Fitting a nanobody to a T9SS sorting domain

Leucine, isoleucine and phenylalanine side chains gain from being shielded from water, while an arginine needs water or a polar partner for its charge. One site on the target, a T9SS type A sorting domain-containing protein from the Bacteroidota/Chlorobiota group, puts them side by side, and a binder has to accommodate both kinds of chemistry. All structures and binding outcomes here were computed by a model, and none was measured in the lab.

The target sequence: MMKKHFFPLLLCTLLAAAISAEASAQTALRSGTAVAPAEFSLEQNYPNPFNPSTTVAFSLPVAAQVSIKVSDILGREVATVLNAPRAAGKHTVQFSAGNLPSGLYFYKIVATAGANTFSETKRMILTK

The starting nanobody: EVQLVESGGGLVQAGGSLRLSCVASGIDLGRNYTAWYRQPPGNERDWVATIYGDKTYYADSVKGRFTVSRDNAKNTLYLQMNSLEPEDTATYYCWDDGDFIWGQGTLVTVSS

This is the structural model for those sequences.
């Protein structure tokens, strides 16, 4: 017995997919939509602390223009990690500290998709 | 009003020890990243140490000599500085993530 999701009830109206039950179906069981993430997110960098390089991961439920920038504790922008469009999906980008001194830094994503904007800031520690 | 007040600085000979304190009011240090920075004369502020939860992090230049700690009941951050060197001469600042706030600083002078 096939469960049609509702989320897409939308669903399928939109997609006509035989098993796309949005609201579940397999129930959108968190794993369900392996195709695209359900929501925007920014992950904690890894490794953290880092020296001199770290990976920043983020998720886009839809294609967006993405900016990831690094600021120091005085609020000065000191680096740009990414400033480019990205498709829906999970993404990683590597950041290398260059000549930045050891200490605490903030990295902020701004992802813009149409009229929607997602932003989030996390902290990372550079230990040279 | 949120305030951070450092104390405990002074003149000390090389090889000596000092303990700095930073008393916070208006903000709970236990919930945030809290750090010590120092500004040597004529230079920019350098990172010294950070505490978050039960994790501590140190700049290489102070590792093994300095210990950062926090007393949540007193809402106070500490920096225990041992084996001081002339290069540790600086104004030491407490910083907290909650409002991106700095203290006024406390001067440490290490004579050779």
């Amino acid at each position: 017995m096939m469960k049609k999701h509702f989320f897409p009830l939308l669903l399928c109206t939109l997609l006509a997919a035989a098993i796309s039950a949005e609201a579940s179906a397999q129930t959108a069981l968190r794993s369900g939509t392996a195709v695209a993430p359900a929501e925007f997110s920014l992950e904690q960098n890894y490794p953290n602390p880092f020296n001199p390089s770290t990976t920043v991961a983020f998720s886009l439920p839809v294609a967006a223009q993405v900016s990831i920038k690094v600021s120091d504790i005085l609020g000065r922008e000191v680096a740009t990690v990414l400033n480019a469009p990205r498709a829906a999906g999970k993404h990683t980008v590597q950041f290398s500290a260059g000549n930045l001194p050891s200490g605490l830094y903030f990295y902020k994503i701004v992802a813009t998709a149409g009229a929607n904007t997602f932003s989030e800031t996390k902290r990372m520690i550079l230990t040279k | 009003e949120v305030q951070l007040v450092e104390s405990g600085g002074g003149l000390v000979q090389a090889g000596g020890s000092l303990r700095l304190s930073c008393v916070a009011s208006g903000i709970d240090l236990g919930r945030n990243y809290t750090a010590w920075y120092r500004q040597p004369p004529g230079n920019e502020r350098d990172w010294v140490a950070t505490i978050y939860g039960d994790k501590t992090y140190y700049a290489d230049s102070v590792k093994g000599r300095f210990t950062v700690s926090r007393d949540n009941a007193k809402n106070t951050l500490y920096l225990q500085m041992n084996s001081l060197e002339p290069e540790d001469t600086a104004t030491y600042y407490c910083w907290d993530d909650g409002d991106f706030i700095w203290g006024q600083g406390t001067l440490v002078t290490v004579s050779s």

Residues are numbered sequentially along each chain, without an antibody numbering scheme. At the start, the nanobody met the target with its three variable loops, CDR1 to CDR3, and with framework residues Tyr37, Glu44, Trp47 and Trp102. Each mutant was made from the best design so far and compared with it.

The first mutant had serine in place of Thr34, a CDR1 residue with no steady hold on the target. It was more likely to bind, by the model, and was kept. Serine, a methyl group smaller, made no steady contact either, so the contacts did not explain the gain.

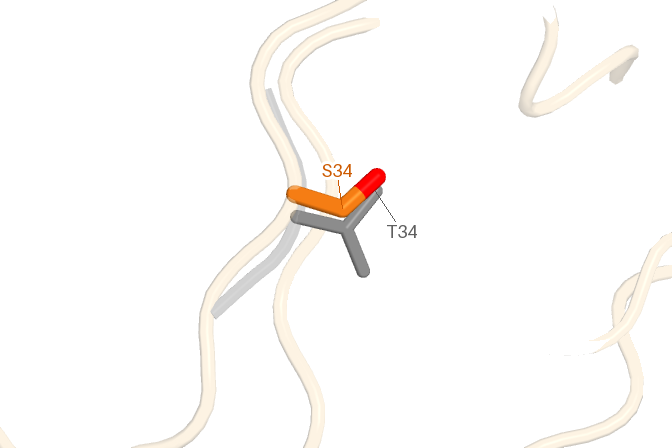
Serine in place of Thr34, with the old side chain gray and the new one orange; target residues, blue in close-ups, are too distant to appear here. Each close-up shows one of several predicted models, with close polar atoms joined by dashes; the text counts only contacts that most of the models share.

Next came proline in place of Tyr57 in CDR2 and glycine in place of Asp97 in CDR3. The tyrosine had rested on the target's Pro49 and Ile125, and the aspartate had formed a salt bridge with its Arg123. The pair was predicted to diminish binding greatly. The model found no reliable placement for the nanobody, perhaps because an aromatic ring and a charge partner had vanished together.

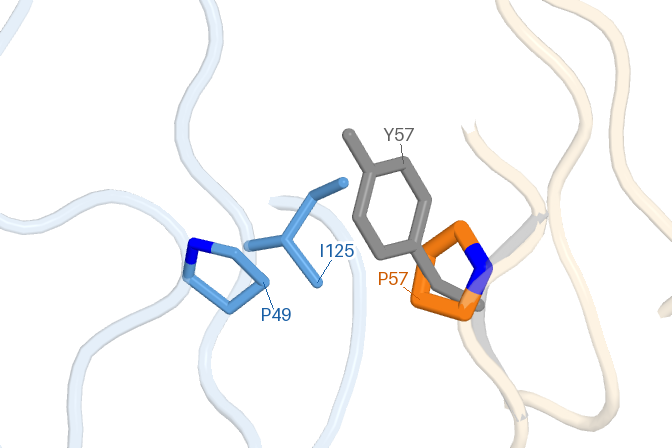
Proline in place of Tyr57, overlaid on the earlier pose beside target Pro49 and Ile125.

Arginine in place of Gly53 and glycine in place of Asp99 changed CDR2 and CDR3 positions that had no lasting target contact. This was predicted to boost binding, and both substitutions were carried forward. Neither new residue engaged the target steadily, leaving the cause, and each one's share in it, unclear.

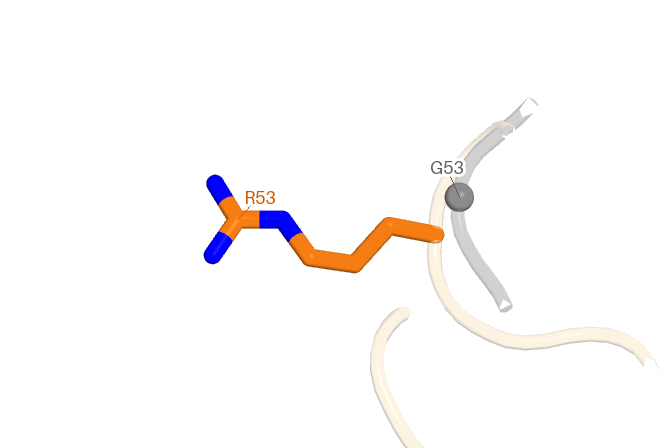
Arginine in place of Gly53, with no target residue near enough to draw.

Tryptophan in place of Tyr33 enlarged a CDR1 ring that lay against the target's Leu104 and Arg123. Predicted binding was about unchanged, so tyrosine stayed. Tryptophan kept those contacts and reached target Ile125, against which the binder's Thr50 now also packed. There seemed to be room for a bigger ring, but no reward for it.

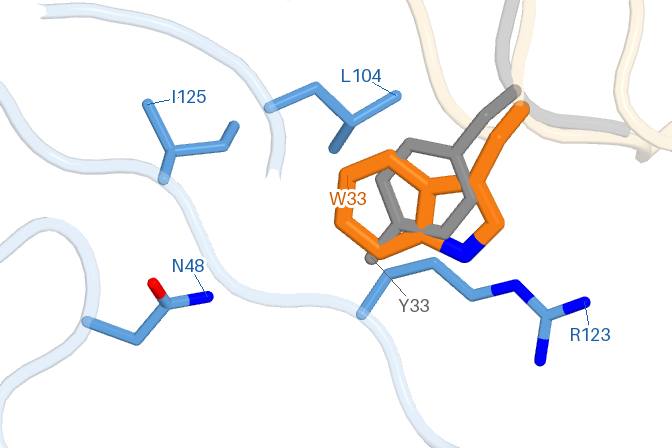
Tryptophan in place of Tyr33, among target Asn48, Leu104, Arg123 and Ile125.

Another mutant combined histidine in place of Tyr52, which had no steady contact, with lysine in place of Phe100, which leaned on the target's Phe106. By the model it was more likely to bind, and it became the best design so far. His52 made no steady contact, while Lys100 gave up the ring packing and brought its positive charge near target Arg123. That would ordinarily be unfavorable, so the contacts offered no explanation.

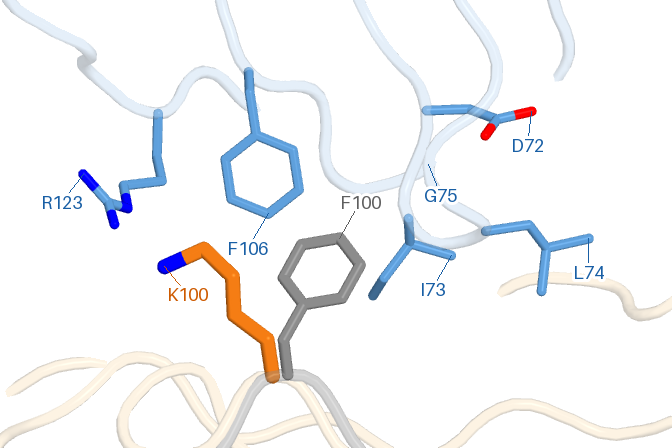
Lysine in place of Phe100, with target residues including Ile73, Leu74, Phe106 and Arg123.

Glutamate in place of Asp97 and aspartate in place of Lys100 then altered both the salt bridge to target Arg123 and the positive charge beside it. The model made this mutant far less likely to bind. Glu97 retained the bridge, and Asp100 only grazed target Ile73. Extra negative charge was evidently not enough; the longer acid may have fitted poorly, or aspartate may have unsettled the loop.

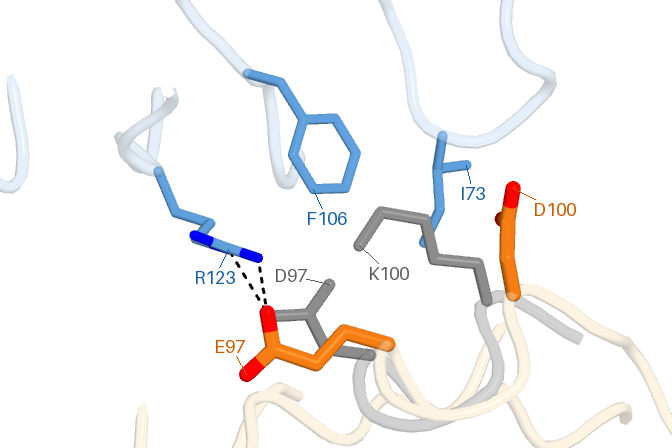
Glutamate in place of Asp97 and aspartate in place of Lys100, near target Ile73, Phe106 and Arg123.

Histidine in place of Tyr33 came with arginine in place of Trp95. Tyr33 had covered target Leu104 and Arg123, while Trp95, in CDR3, had lain across target Ile73, Leu104 and Phe106. Predicted binding diminished sharply, and no dependable pose emerged. Putting a charge against that oily cluster was a plausible cause, though the smaller ring at position 33 could have contributed.

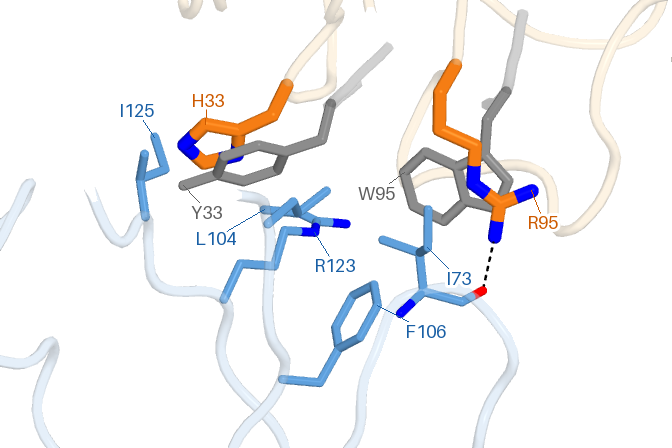
Histidine in place of Tyr33 and arginine in place of Trp95, with target Ile73, Leu104, Phe106, Arg123 and Ile125.

The next mutant had alanine in place of Thr50, which just brushed target Ile125, and lysine in place of Trp95, the ring over the oily cluster. It was much less likely to bind, by the model, which could not settle on a pose. Lysine is costly to strip of water and probably made a poor cover for that surface, although the alanine's effect was not separated out.

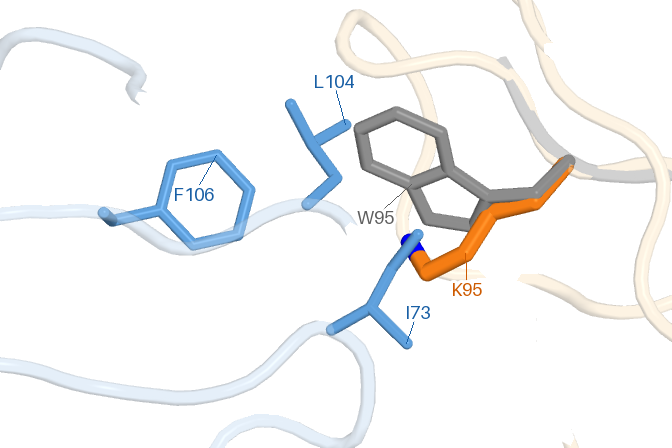
Lysine in place of Trp95, overlaid on the earlier pose with target Ile73, Leu104 and Phe106.

Leucine in place of Trp95 and asparagine in place of Lys100 put a smaller nonpolar group on the same cluster and removed the charge near target Arg123. Together they were predicted to diminish binding greatly. Leu95 held target Ile73 but lost Leu104 and Phe106. The binder's Asp97 now packed against that phenylalanine, which Asn100 only skimmed. This suggested that position 95 needed breadth as well as oiliness.

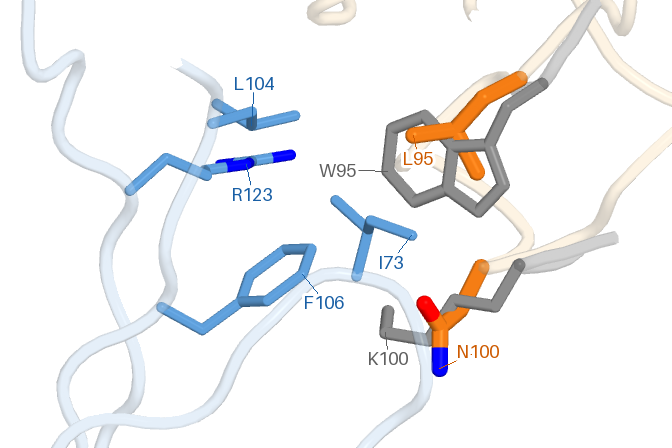
Leucine in place of Trp95 and asparagine in place of Lys100, beside target Ile73, Leu104, Phe106 and Arg123.

Asparagine in place of Tyr33 and leucine in place of Tyr57 exchanged the ring on target Leu104 and Arg123 and the ring on target Pro49 and Ile125. Binding became far less likely, by the model. The nanobody could not be placed with confidence, possibly because the smaller side chains offered too little flat surface.

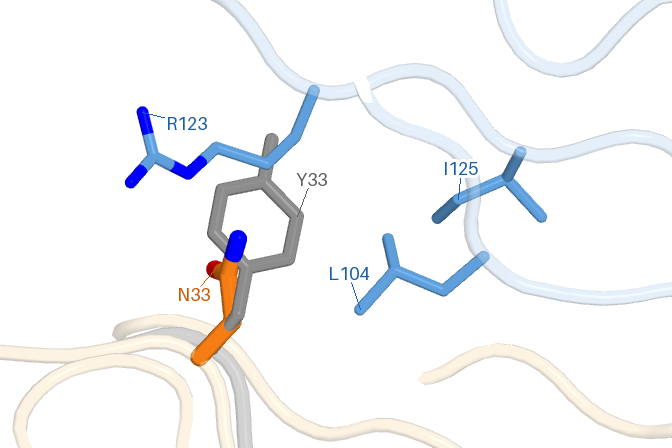
Asparagine in place of Tyr33, overlaid on the earlier pose with target Leu104, Arg123 and Ile125.

Arginine in place of Tyr33 was tried alone, again at the contact with target Leu104 and Arg123. It was predicted to diminish binding severely. The nanobody adopted a different pose, with Arg33 hydrogen bonding to the side chain and backbone of target Thr127. A spot between a leucine and another arginine presumably suited a positive charge badly.

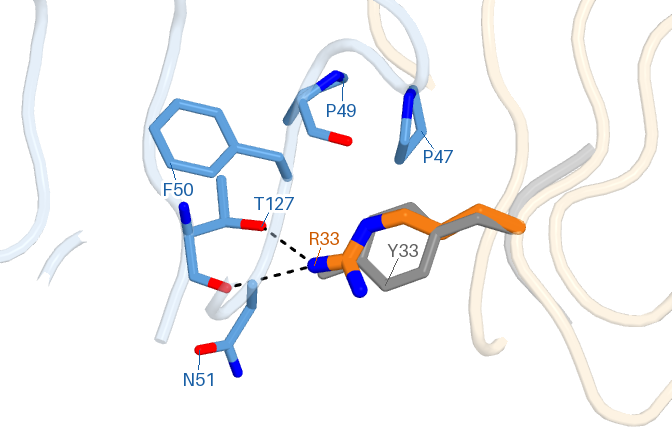
Arginine in place of Tyr33, with the old binder overlaid on the new pose near target Pro47, Pro49, Phe50, Asn51 and Thr127.

Isoleucine in place of Tyr33 and glutamate in place of Asp97 changed the ring and the acid that met target Arg123. By the model, this mutant was much less likely to bind. Yet Ile33 still touched target Leu104 and Arg123, Glu97 packed against and bridged to the arginine, and the binder's Lys100 was no longer close to it. The contacts did not account for the loss, though exact shape and reach may have mattered.

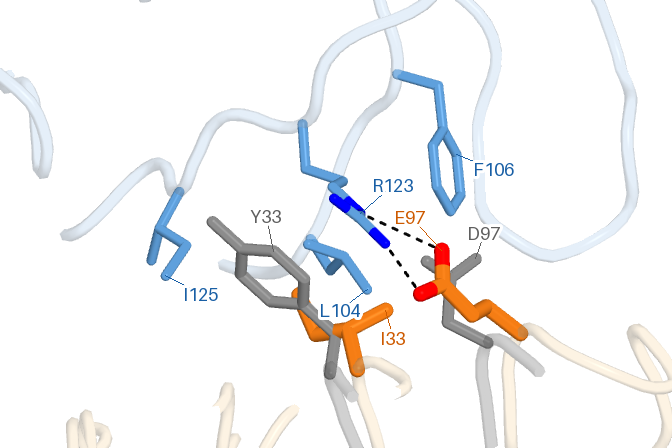
Isoleucine in place of Tyr33 and glutamate in place of Asp97, with target Leu104, Phe106, Arg123 and Ile125.

In CDR2, isoleucine in place of Thr50 accompanied leucine in place of Tyr57. The threonine had grazed target Ile125, and the tyrosine had covered both it and Pro49. Predicted binding diminished steeply. Leu57 kept the tyrosine's partners and Ile50 pressed on target Leu104 and Ile125, but the binder's Trp47 lost its contact with Ile125. The added bulk may have crowded that framework ring aside.

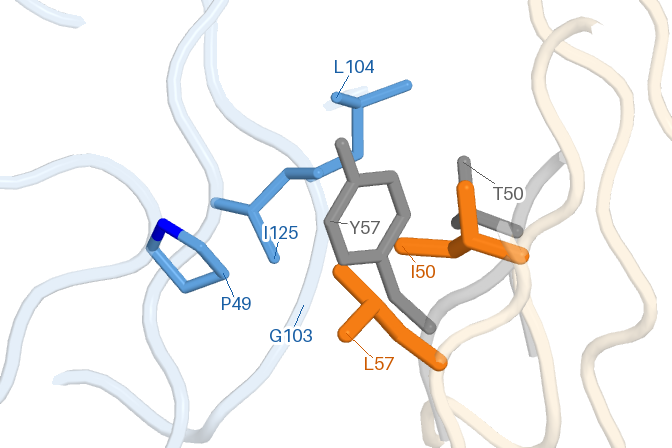
Leucine in place of Tyr57 and isoleucine in place of Thr50, near target Pro49, Gly103, Leu104 and Ile125.

Glycine in place of Tyr57 and leucine in place of Lys100 removed the ring on target Pro49 and Ile125 and the charge near target Arg123. The model judged binding far less likely. Gly57 scarcely reached target Ile125 and Thr127, and Leu100 found no steady partner. In the framework, Tyr37 lost its hydrogen bond to the backbone of target Leu104, Trp47 left target Thr127, and Trp102 left target Leu74. Tyr57 may have helped seat the whole face.

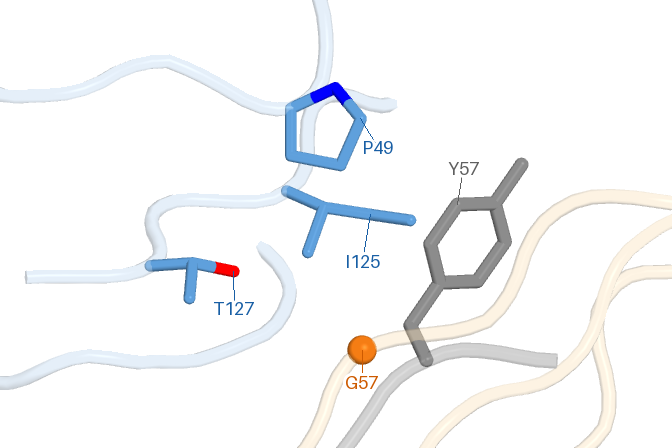
Glycine in place of Tyr57, with target Pro49, Ile125 and Thr127.

Methionine in place of Tyr33 and serine in place of Asp97 swapped the ring on target Leu104 and Arg123 for a flexible chain, and the bridging acid for a neutral hydroxyl. The combination was predicted to diminish binding greatly. No convincing pose was found, perhaps because the target's arginine had lost both its cover and its countercharge.

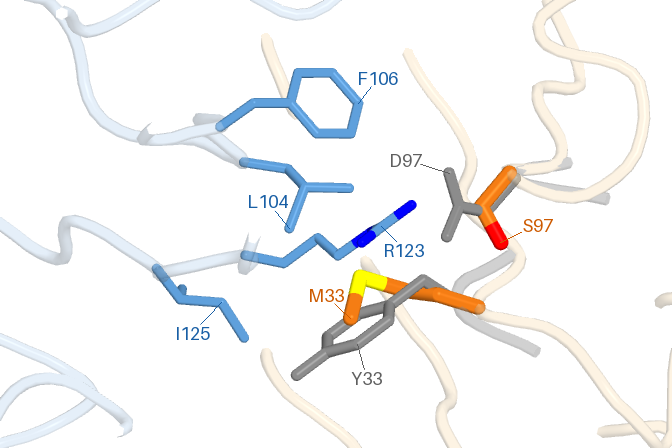
Methionine in place of Tyr33 and serine in place of Asp97, overlaid on the earlier pose with target Leu104, Phe106, Arg123 and Ile125.

At the same partners of target Arg123, another mutant had tryptophan in place of Tyr33 and arginine in place of Asp97. It was far less likely to bind, by the model, and its placement was uncertain. Since tryptophan alone had been tolerated in an earlier design, suspicion fell on the charge reversal.

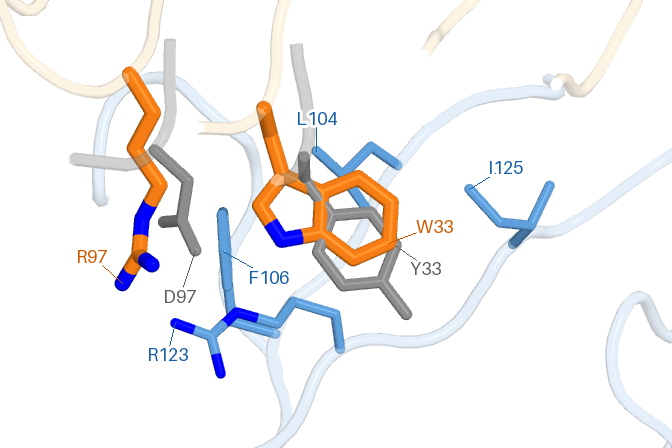
Tryptophan in place of Tyr33 and arginine in place of Asp97, overlaid on the earlier pose with target Leu104, Phe106, Arg123 and Ile125.

Lysine in place of Asp97, with no other substitution, reversed the charge that had paired with target Arg123. This was predicted to diminish binding by a wide margin. The nanobody shifted to another pose, where Lys97 lay against target Glu39 and Ser41 and formed a salt bridge with the glutamate. Repulsion from the arginine probably disfavored the original arrangement.

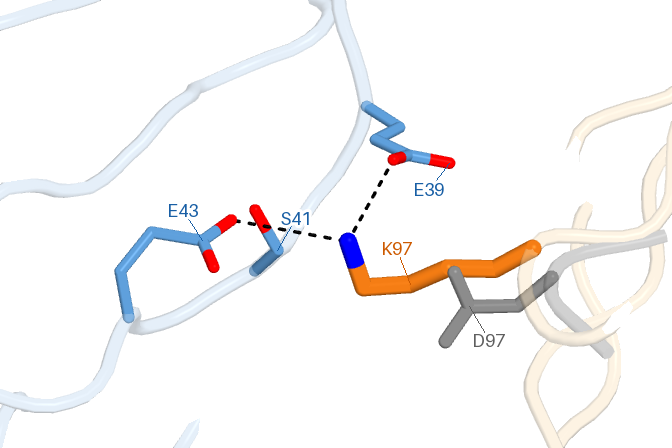
Lysine in place of Asp97, with the old binder overlaid on the new pose near target Glu39, Ser41 and Glu43.

The best design overall was the fifth mutant, carrying Ser34, His52, Arg53, Gly99 and Lys100. By the model it was far more likely to bind than the starting nanobody, and its interface was predicted with confidence.

Its sequence: EVQLVESGGGLVQAGGSLRLSCVASGIDLGRNYSAWYRQPPGNERDWVATIHRDKTYYADSVKGRFTVSRDNAKNTLYLQMNSLEPEDTATYYCWDDGGKIWGQGTLVTVSS

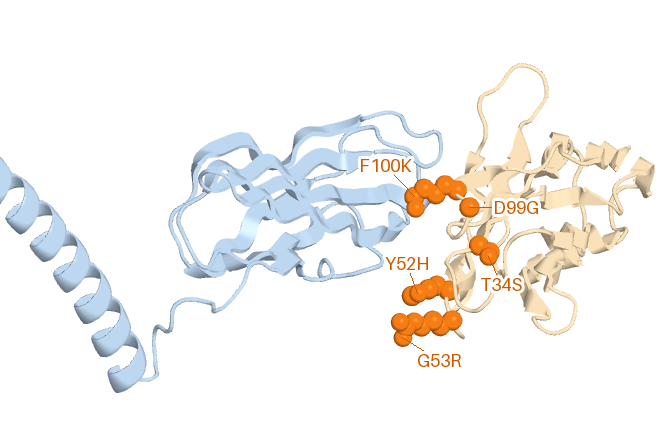
The final complex, with the target pale blue, the binder pale orange and side chains that differ from the start as orange spheres.

The predictions favored a broad aromatic face with a well-placed acid. On the binder, that meant tryptophan at 95 over target Ile73, Leu104 and Phe106; tyrosine or tryptophan at 33 against target Leu104 and Arg123; tyrosine at 57 on target Pro49 and Ile125; and aspartate at 97 paired with target Arg123. Framework residues Tyr37, Trp47 and Trp102 completed the face, though they were never varied. The evidence for positions 57 and 95, and for aspartate over glutamate, came only from paired substitutions.

The predictions argued against positive charge at binder positions 33, 95 and 97, and against trading the rings at 33, 57 and 95 for smaller side chains, even oily ones. The predicted gains came from mutants that left this core intact and changed residues with no steady target contact, in one case along with position 100.